Side-chain swaps in a minibinder for ferrous iron transport protein A

The target, bacterial ferrous iron transport protein A: MEFGANSPKPLTTFRSGDEIEIVRIPGCGMRKRLADLGITAGACIKVLRSDFSGPVLILVKCVRLAIGRGIASKIICRETSECQLQQQKDENCPA

The starting binder, 80 residues long: GPKEALRELLSEHRYLVPAIDSVGNFEEAVEALKENKIEGIILAVNEKTKTATFIADDKSVTMPFSEAREIAKEFKKANQ

Co-folded model of the target and the binder:
Amino acid sequence: MEFGANSPKPLTTFRSGDEIEIVRIPGCGMRKRLADLGITAGACIKVLRSDFSGPVLILVKCVRLAIGRGIASKIICRETSECQLQQQKDENCPA
Amino acid sequence: GPKEALRELLSEHRYLVPAIDSVGNFEEAVEALKENKIEGIILAVNEKTKTATFIADDKSVTMPFSEAREIAKEFKKANQ
């Protein structure tokens, strides 16, 4: 991470080994689908691989995920040294 | 049910068949996907429960590795 410690940015901008937390998940359906996997705002994520092409690989809890770059580019995250829950807020899906 | 949902997903995304055949080996499954754009797809693998989850658009399907592989074999046999 070069700069902008508190600036949220797309999941695709992080690199292998980064420990991050989710700030926002786009769209109502996607948020619900990811929540079923334990992936919500504040979730602690370790980036396993993030190449310029192909899926972004992450680890959340005990689940390894390969996320298509189109989706990953819309998931907003930030670095975290503590992997603690952040408040879930703002763009919740109206369900 | 979940099997029918996966069949529908594979009908739209046949390139997923090789990855599903390899879900017990996450790295191999991911390598099978690298040559295809999977911009709207998520594959999640839980090795403790031996289950895989496939998310595309407004669909989500979870099932054991063995069931997913059986369905992948169906698509291989369909020769298309």

The site centres on the target's strand from V63 to I67, running on into G68, R69, G70 and I71. The binder's first strand pairs with it through backbone hydrogen bonds. On one side, the binder's third helix meets the target's R49, P55 and L57. On the other, the binder's sheet meets a target helix bearing M30, R33, L34 and L37.

Every structure and outcome here is computed rather than measured. Each trial makes swaps in the template, the best binder so far, and is compared with it.

The binder's V30, in the third helix, rests against the target's L57. With V30L, would the binder hold on more firmly? No, the predicted hold is weaker, and the template stays. Leucine reaches the target's P55 as well as L57, but the binder's I38 loses touch with the target's P55 and G68. The longer side chain may nudge its neighbours out of place.

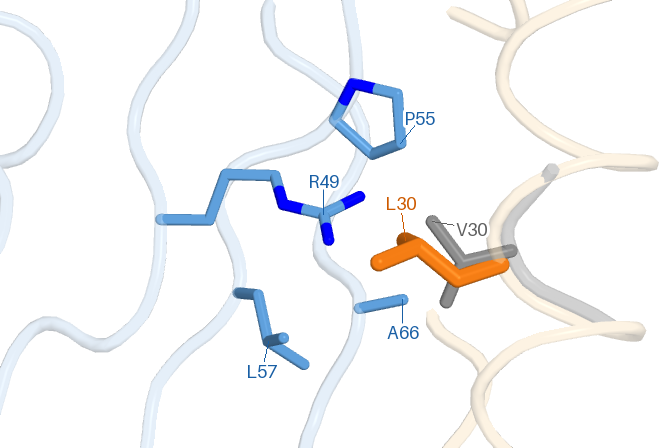
V30L near the target's R49, P55, L57 and A66, with the old side chain gray, the new one orange and target residues blue. These views use one predicted model apiece and draw its polar contacts as dashes; only those that persist from model to model count as bonds in the text.

In the first strand, the binder's I41 makes a backbone hydrogen bond to the target's G68. Would I41F disrupt binding? No, predicted binding improves, and this becomes the template. Phenylalanine keeps that bond, while the binder's I38 leaves the target's G68 and its K34 no longer sits near the like-charged target R49. Less repulsion may help, but the contacts do not show what the ring itself contributes.

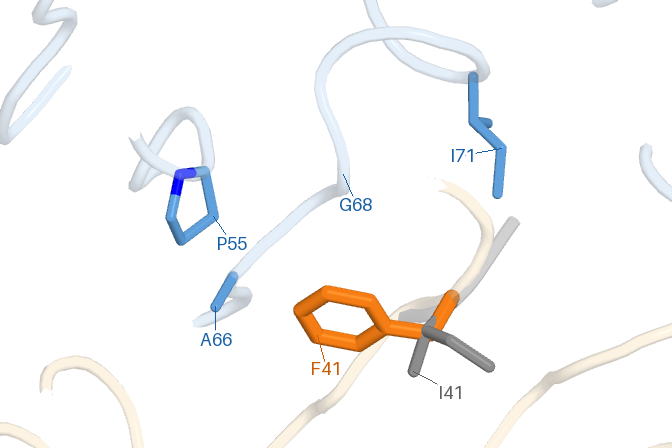
I41F with the target's P55, A66, G68 and I71.

The binder's loop residue E39 now only brushes the target from G68 to I71. How does E39Q affect the favourability of binding? It is predicted to stay about level, so the template is unchanged. Glutamine is similarly peripheral, and a salt bridge appears between the binder's E31 and the target's R49. The charge at position 39 seems dispensable.

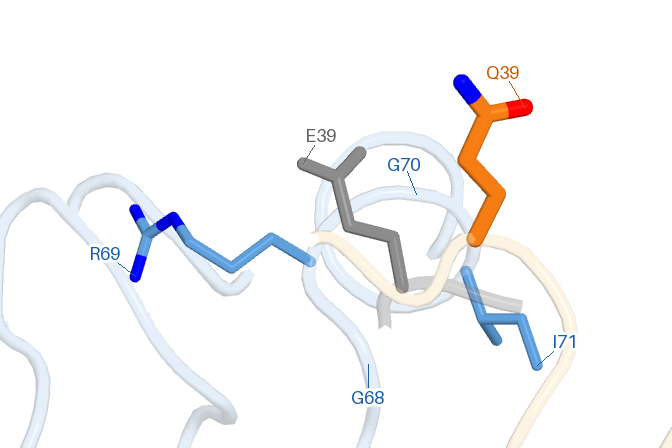
E39Q with the target's G68, R69, G70 and I71.

The binder's helical L33 grazes the target's A66, its strand residue I42 lies against the target's I67 and I71, and its loop residue D57 has no lasting contact. Would L33I/I42V/D57G give a firmer hold? Yes, the modelled hold is firmer, and all three swaps enter the template. I33 settles against the target's P55, V42 keeps both isoleucine contacts, and G57 just reaches the target's R33. A closer hydrophobic fit is plausible, though no swap can be credited alone.

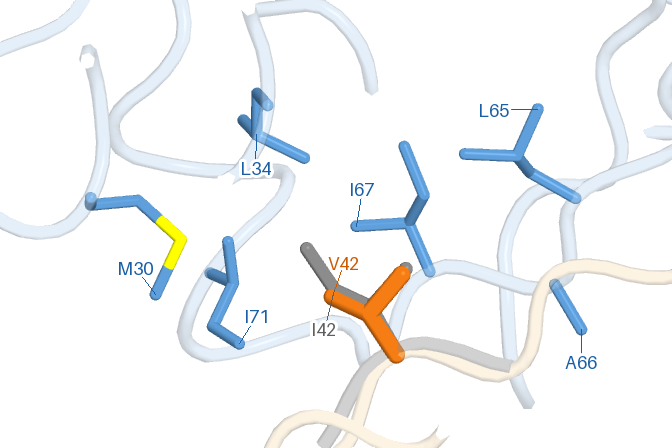
I42V with the target's M30, L34, L65, A66, I67 and I71.

From the third helix, the binder's F26 covers the target's L57, R64, L65 and A66. Would F26M disrupt binding? No, predicted binding looks undisturbed, and the template keeps F26. Methionine retains only the target's L57 and R64. The binder's V30 shifts from the target's L57 to R49, which the binder's K34 also approaches. A flexible hydrophobic chain apparently does about as well here as a ring.

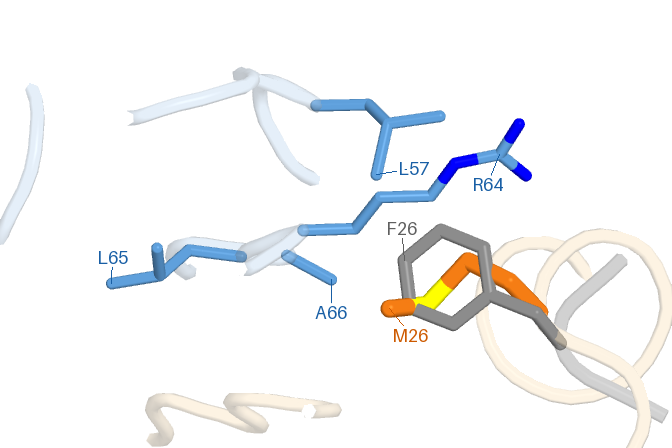
F26M with the target's L57, R64, L65 and A66.

The binder's loop residue I38 skims the target's G68 and R69, its G40 skims the target's I71, and its F41 hydrogen-bonds to the target's G68. What does I38K/G40I/F41L do to the favourability of binding? In the prediction it falls sharply, and the swaps are dropped. K38 has no stable contact, I40 and L41 both bond to the target's G68, and L41 touches the target's I71. However, the binder's E39 loses its backbone bonds to the target's G70 and I71, and its V42 leaves the target's I67. A bulky, branched residue replacing glycine may distort the loop, though any of the swaps could contribute.

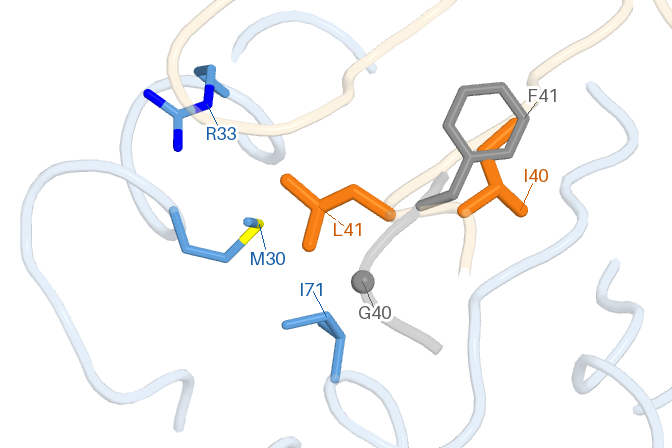
F41L and G40I with the target's M30, R33 and I71.

The binder's L43 and V45 pair through their backbones with the target's A66 and R64, respectively. Would L43W/V45L make the binder hold more firmly? No, the predicted hold is far weaker, and the template stands. Both bonds survive, so the contacts do not explain the loss. The larger side chains may fit poorly within the binder itself.

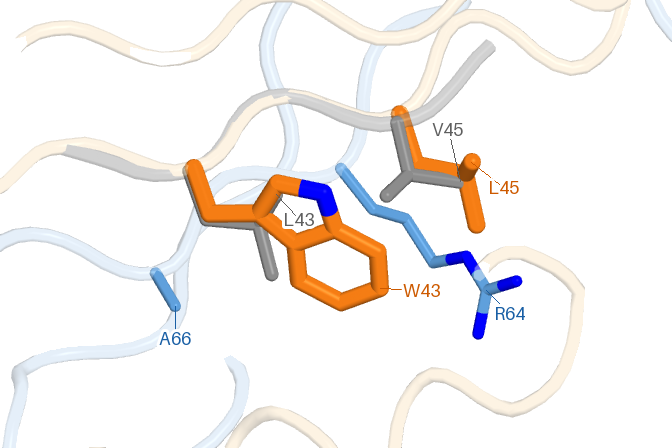
L43W and V45L with the target's R64 and A66.

The binder's E47, in the loop after the first strand, has no persistent target contact. Would E47F disrupt binding? Yes, predicted binding weakens, and E47 stays. Phenylalanine lies against the target's R64 and makes a backbone bond to its C62. Meanwhile, the binder's E27, I33 and K34 lose their respective contacts with the target's R49, P55 and G54. The gain at one end seems to pull the helix out of position.

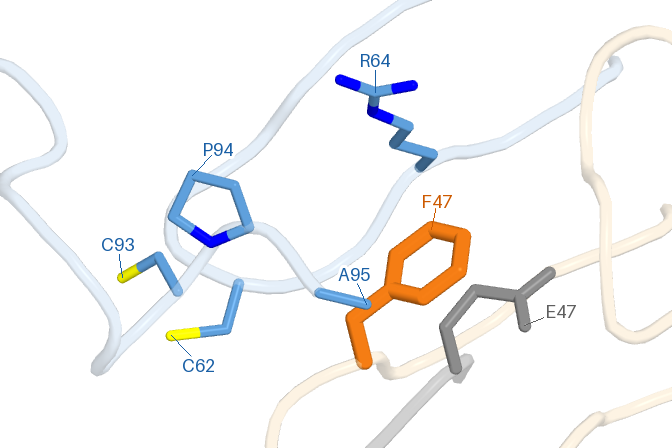
E47F with the target's C62, R64, C93, P94 and A95.

The binder's V30 sits on the target's P55 and L57, its K34 touches the target's G54 and forms a salt bridge with D51, and its E39 backbone bonds to the target's G70 and I71. How does V30Q/K34Q/E39P affect the favourability of binding? The computed favourability drops steeply, so the template is kept. Q30 retains only the target's L57, Q34 loses its partners, and P39 hardly reaches the target. The binder's F41 gains contact with the target's P55 and G68. Proline has no backbone NH to donate, and glutamine lacks lysine's charge, so several losses probably combine.

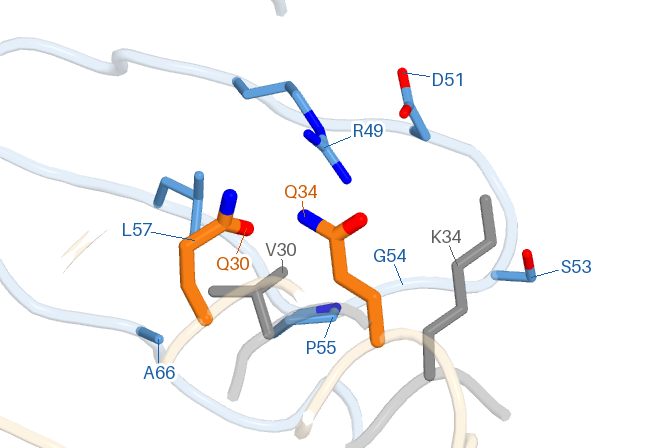
V30Q and K34Q with the target's R49, D51, P55 and L57 among the residues drawn.

The binder's I33 touches the target's P55, its V45 backbone bonds to the target's R64, and its second-strand I55 lies against the target's M30 and R33. Would I33K/V45A/I55L tighten the hold? No, it is predicted to loosen greatly, and none is adopted. A45 keeps its bond, but K33 makes no steady contact and L55 loses the target's M30. The binder's K34, E39 and S60 also lose contacts, while its F41 gains the target's P55 and G68. Poorer hydrophobic packing on both sides of the paired strand is a likely cause.

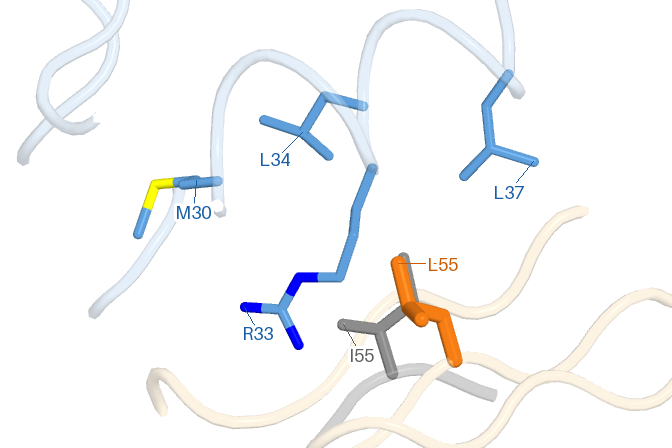
I55L with the target's M30, R33, L34 and L37.

The binder's V42 nestles against the target's I67 and I71, while its N46, further along the strand, grazes the target's C62 and V63. Would V42W/N46L disrupt binding? Yes, severely in the model, and the template remains. W42 keeps only the target's I67, L46 rests on the target's C62, and the binder's E27 loses its salt bridge to the target's R49. Tryptophan may be too large for this spot, although it is not tested alone.

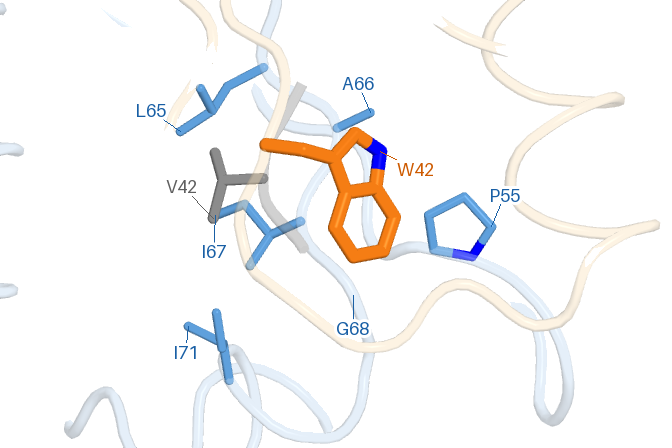
V42W with the target's P55, L65, A66, I67, G68 and I71.

The binder's loop residue D58 makes only glancing contact with the target's R33. How does D58K affect the favourability of binding? It is essentially unaffected in the prediction, and D58 is retained. Lysine is just as marginal. Since reversing the charge matters so little, this side chain probably faces mostly solvent.

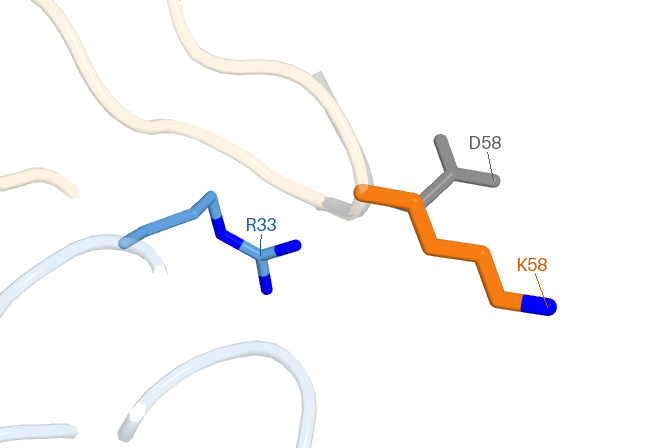
D58K with the target's R33.

The binder's E39 backbone bonds to the target's G70 and I71, its F41 bonds to the target's G68, and its A44 tucks against the target's L37 and L65. Would E39Y/F41R/A44R give a firmer hold? No, the prediction is far poorer, and the template is unchanged. The variant cannot be placed reliably on the target, so its contacts are unknown. A long, charged arginine where alanine meets two leucines is a plausible culprit, but the other swaps may share the blame.

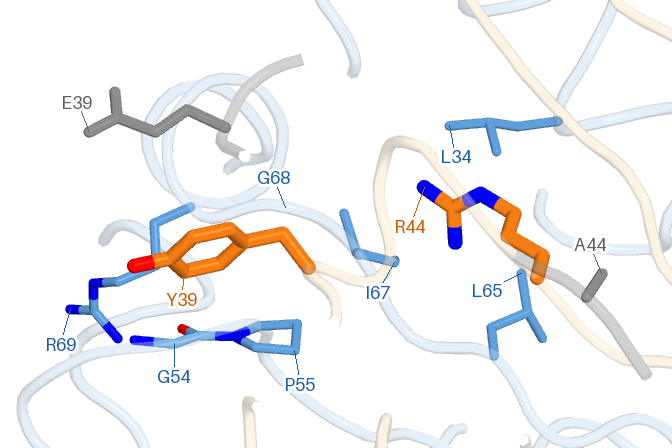
E39Y and A44R laid onto the template's pose, with the target's L34, P55, L65, I67 and R69 among the residues drawn.

The binder's I38 lightly touches the target's G68 and R69, and its L43 backbone pairs with the target's A66. Would I38H/L43W disrupt binding? Yes, predicted binding declines, and both are set aside. H38 gains a backbone bond to the target's G70, and W43 keeps its bond while pressing on the target's A66. The binder's F41 gains the target's P55 and G68, but its I33 and K34 lose the target's P55 and G54, and its E27 switches from the target's R49 to R64. Tryptophan may displace the helix, and bulk at 43 would also fit the earlier result with L43W/V45L.

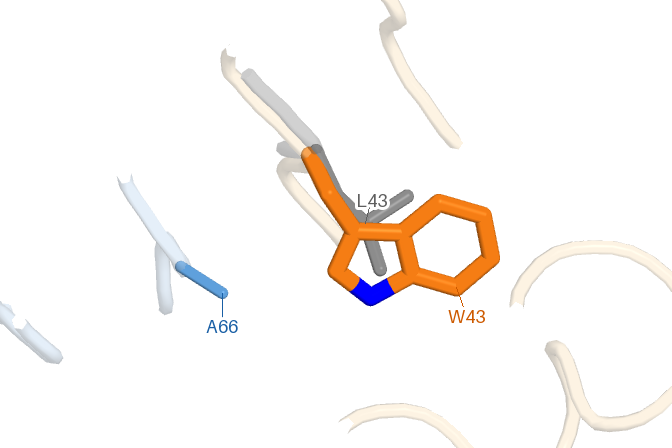
L43W with the target's A66.

The binder's F41 bonds through its backbone to the target's G68, and its V42 contacts the target's I67 and I71. What does F41V/V42M do to the favourability of binding? The predicted value goes down a long way, and the template holds. V41 keeps the bond. M42 trades the target's I71 for M30, L34 and L65 while retaining I67, and the binder's E27 loses the target's R49. Wider contact need not mean a better fit: methionine may crowd the site, or the ring at 41 may be missed.

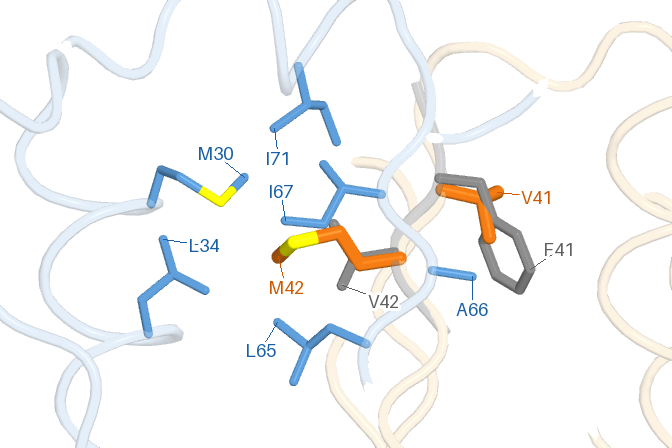
V42M and F41V with the target's M30, L34, L65, A66, I67 and I71.

The binder's E39 and L43 make backbone bonds, the former to the target's G70 and I71 and the latter to its A66, while the binder's G57 brushes the target's R33. Would E39W/L43A/G57N strengthen the hold? No, the computed hold is much weaker, and the swaps are discarded. The bonds persist, W39 adds packing against the target's R69 and G70, and N57 loses touch with the target. These contacts hardly explain the decline, though alanine could leave a gap inside the binder.

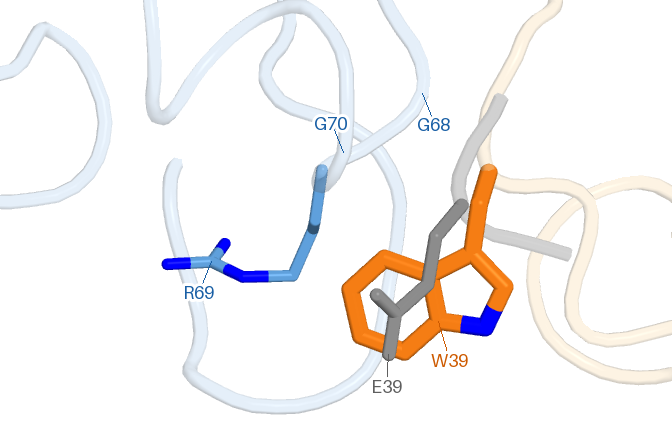
E39W with the target's G68, R69 and G70.

The binder's G40 just reaches the target's I71, and its S60, in the third strand, rests against the target's R33. Would G40N/S60T disrupt binding? No, binding is predicted to improve, and the pair joins the template. T60 keeps the packing and adds a hydrogen bond to the target's R33, while N40 lightly touches the target's G70 and I71. Threonine suits strands, and asparagine tolerates glycine-like backbone shapes better than isoleucine does. Either could help, and their effects are not separated.

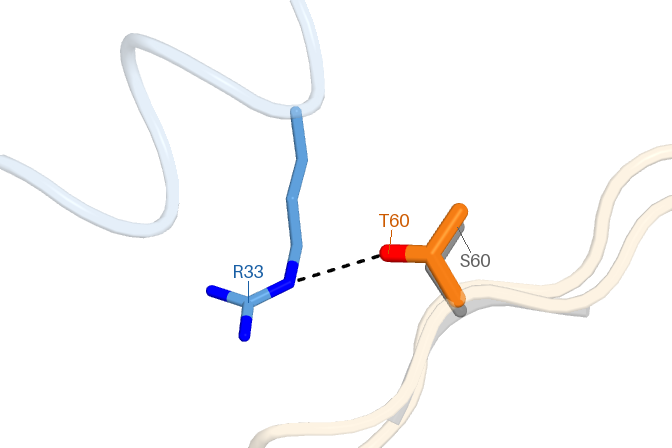
S60T with the target's R33.

The binder's loop residue T49 has no regular target contact, and its third-strand K59 only skims the target's R33. How does T49K/K59R affect the favourability of binding? It is predicted to change little, so the template stays. K49 remains off the target and R59 is as peripheral as lysine, suggesting that neither carries the interface.

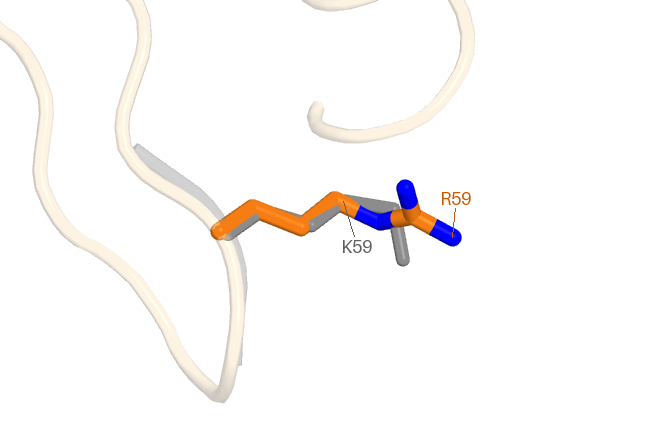
K59R, with no target residue close enough to be drawn.

The binder's helical E27 forms a salt bridge with the target's R49, and its second-strand A56 has no steady contact. Would E27K/A56P make the binder hold more firmly? No, the modelled hold is far weaker, and neither is kept. Neither new residue settles on the target, although the binder's E31 takes over the bridge and its K48 meets the target's P94. Lysine may be repelled by the arginine, and proline may disturb the binder's sheet.

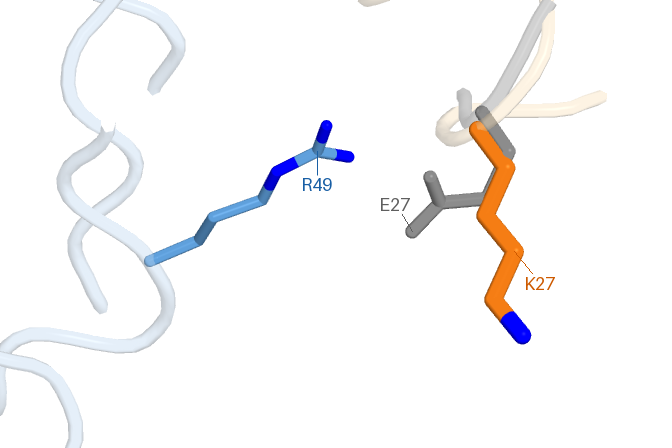
E27K with the target's R49.

The best design overall carries L33I/G40N/I41F/I42V/D57G/S60T. It has a confidently modelled interface and is predicted to bind far better than the start. Its sequence is: GPKEALRELLSEHRYLVPAIDSVGNFEEAVEAIKENKIENFVLAVNEKTKTATFIAGDKTVTMPFSEAREIAKEFKKANQ

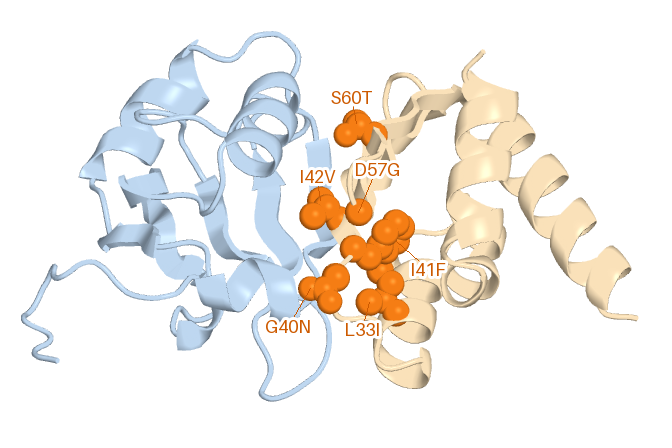
The final complex, with the target pale blue, the binder pale orange and side chains that differ from the start as orange spheres.

For this target, the predictions favour a binder strand whose backbone at 41, 43 and 45 pairs with the target's G68, A66 and R64, extended by bonds from binder position 39 to the target's G70 and I71. Phenylalanine at binder position 41 is the only improvement isolated by a single swap. Compact hydrophobic residues appear to suit the strand's neighbouring positions: valine at 42 against the target's I67 and I71, and alanine at 44 against its L37 and L65.

On the binder's helix, the predictions favour phenylalanine or methionine at 26, valine at 30 and isoleucine at 33 to cover the patch around the target's P55 and L57. The best design also keeps an acidic E27 facing the target's R49, K34 by the target's G54, and E47 bridging to the target's R64. On the opposite side, the binder's T53 and I55 cover the target's L37, M30 and R33, and its T60 offers that arginine a hydrogen bond. Binder positions 49, 58 and 59 tolerate the basic residues tried.

The predictions disfavour leucine at binder position 30 and phenylalanine at 47. With less certainty, because the swaps come in groups, they also disfavour larger side chains at 42 to 45, proline at 39 or 56, and positive charge at 27, 33, 38 or 44. New contacts seem worth little when they unsettle the strand pairing or the helix beside it.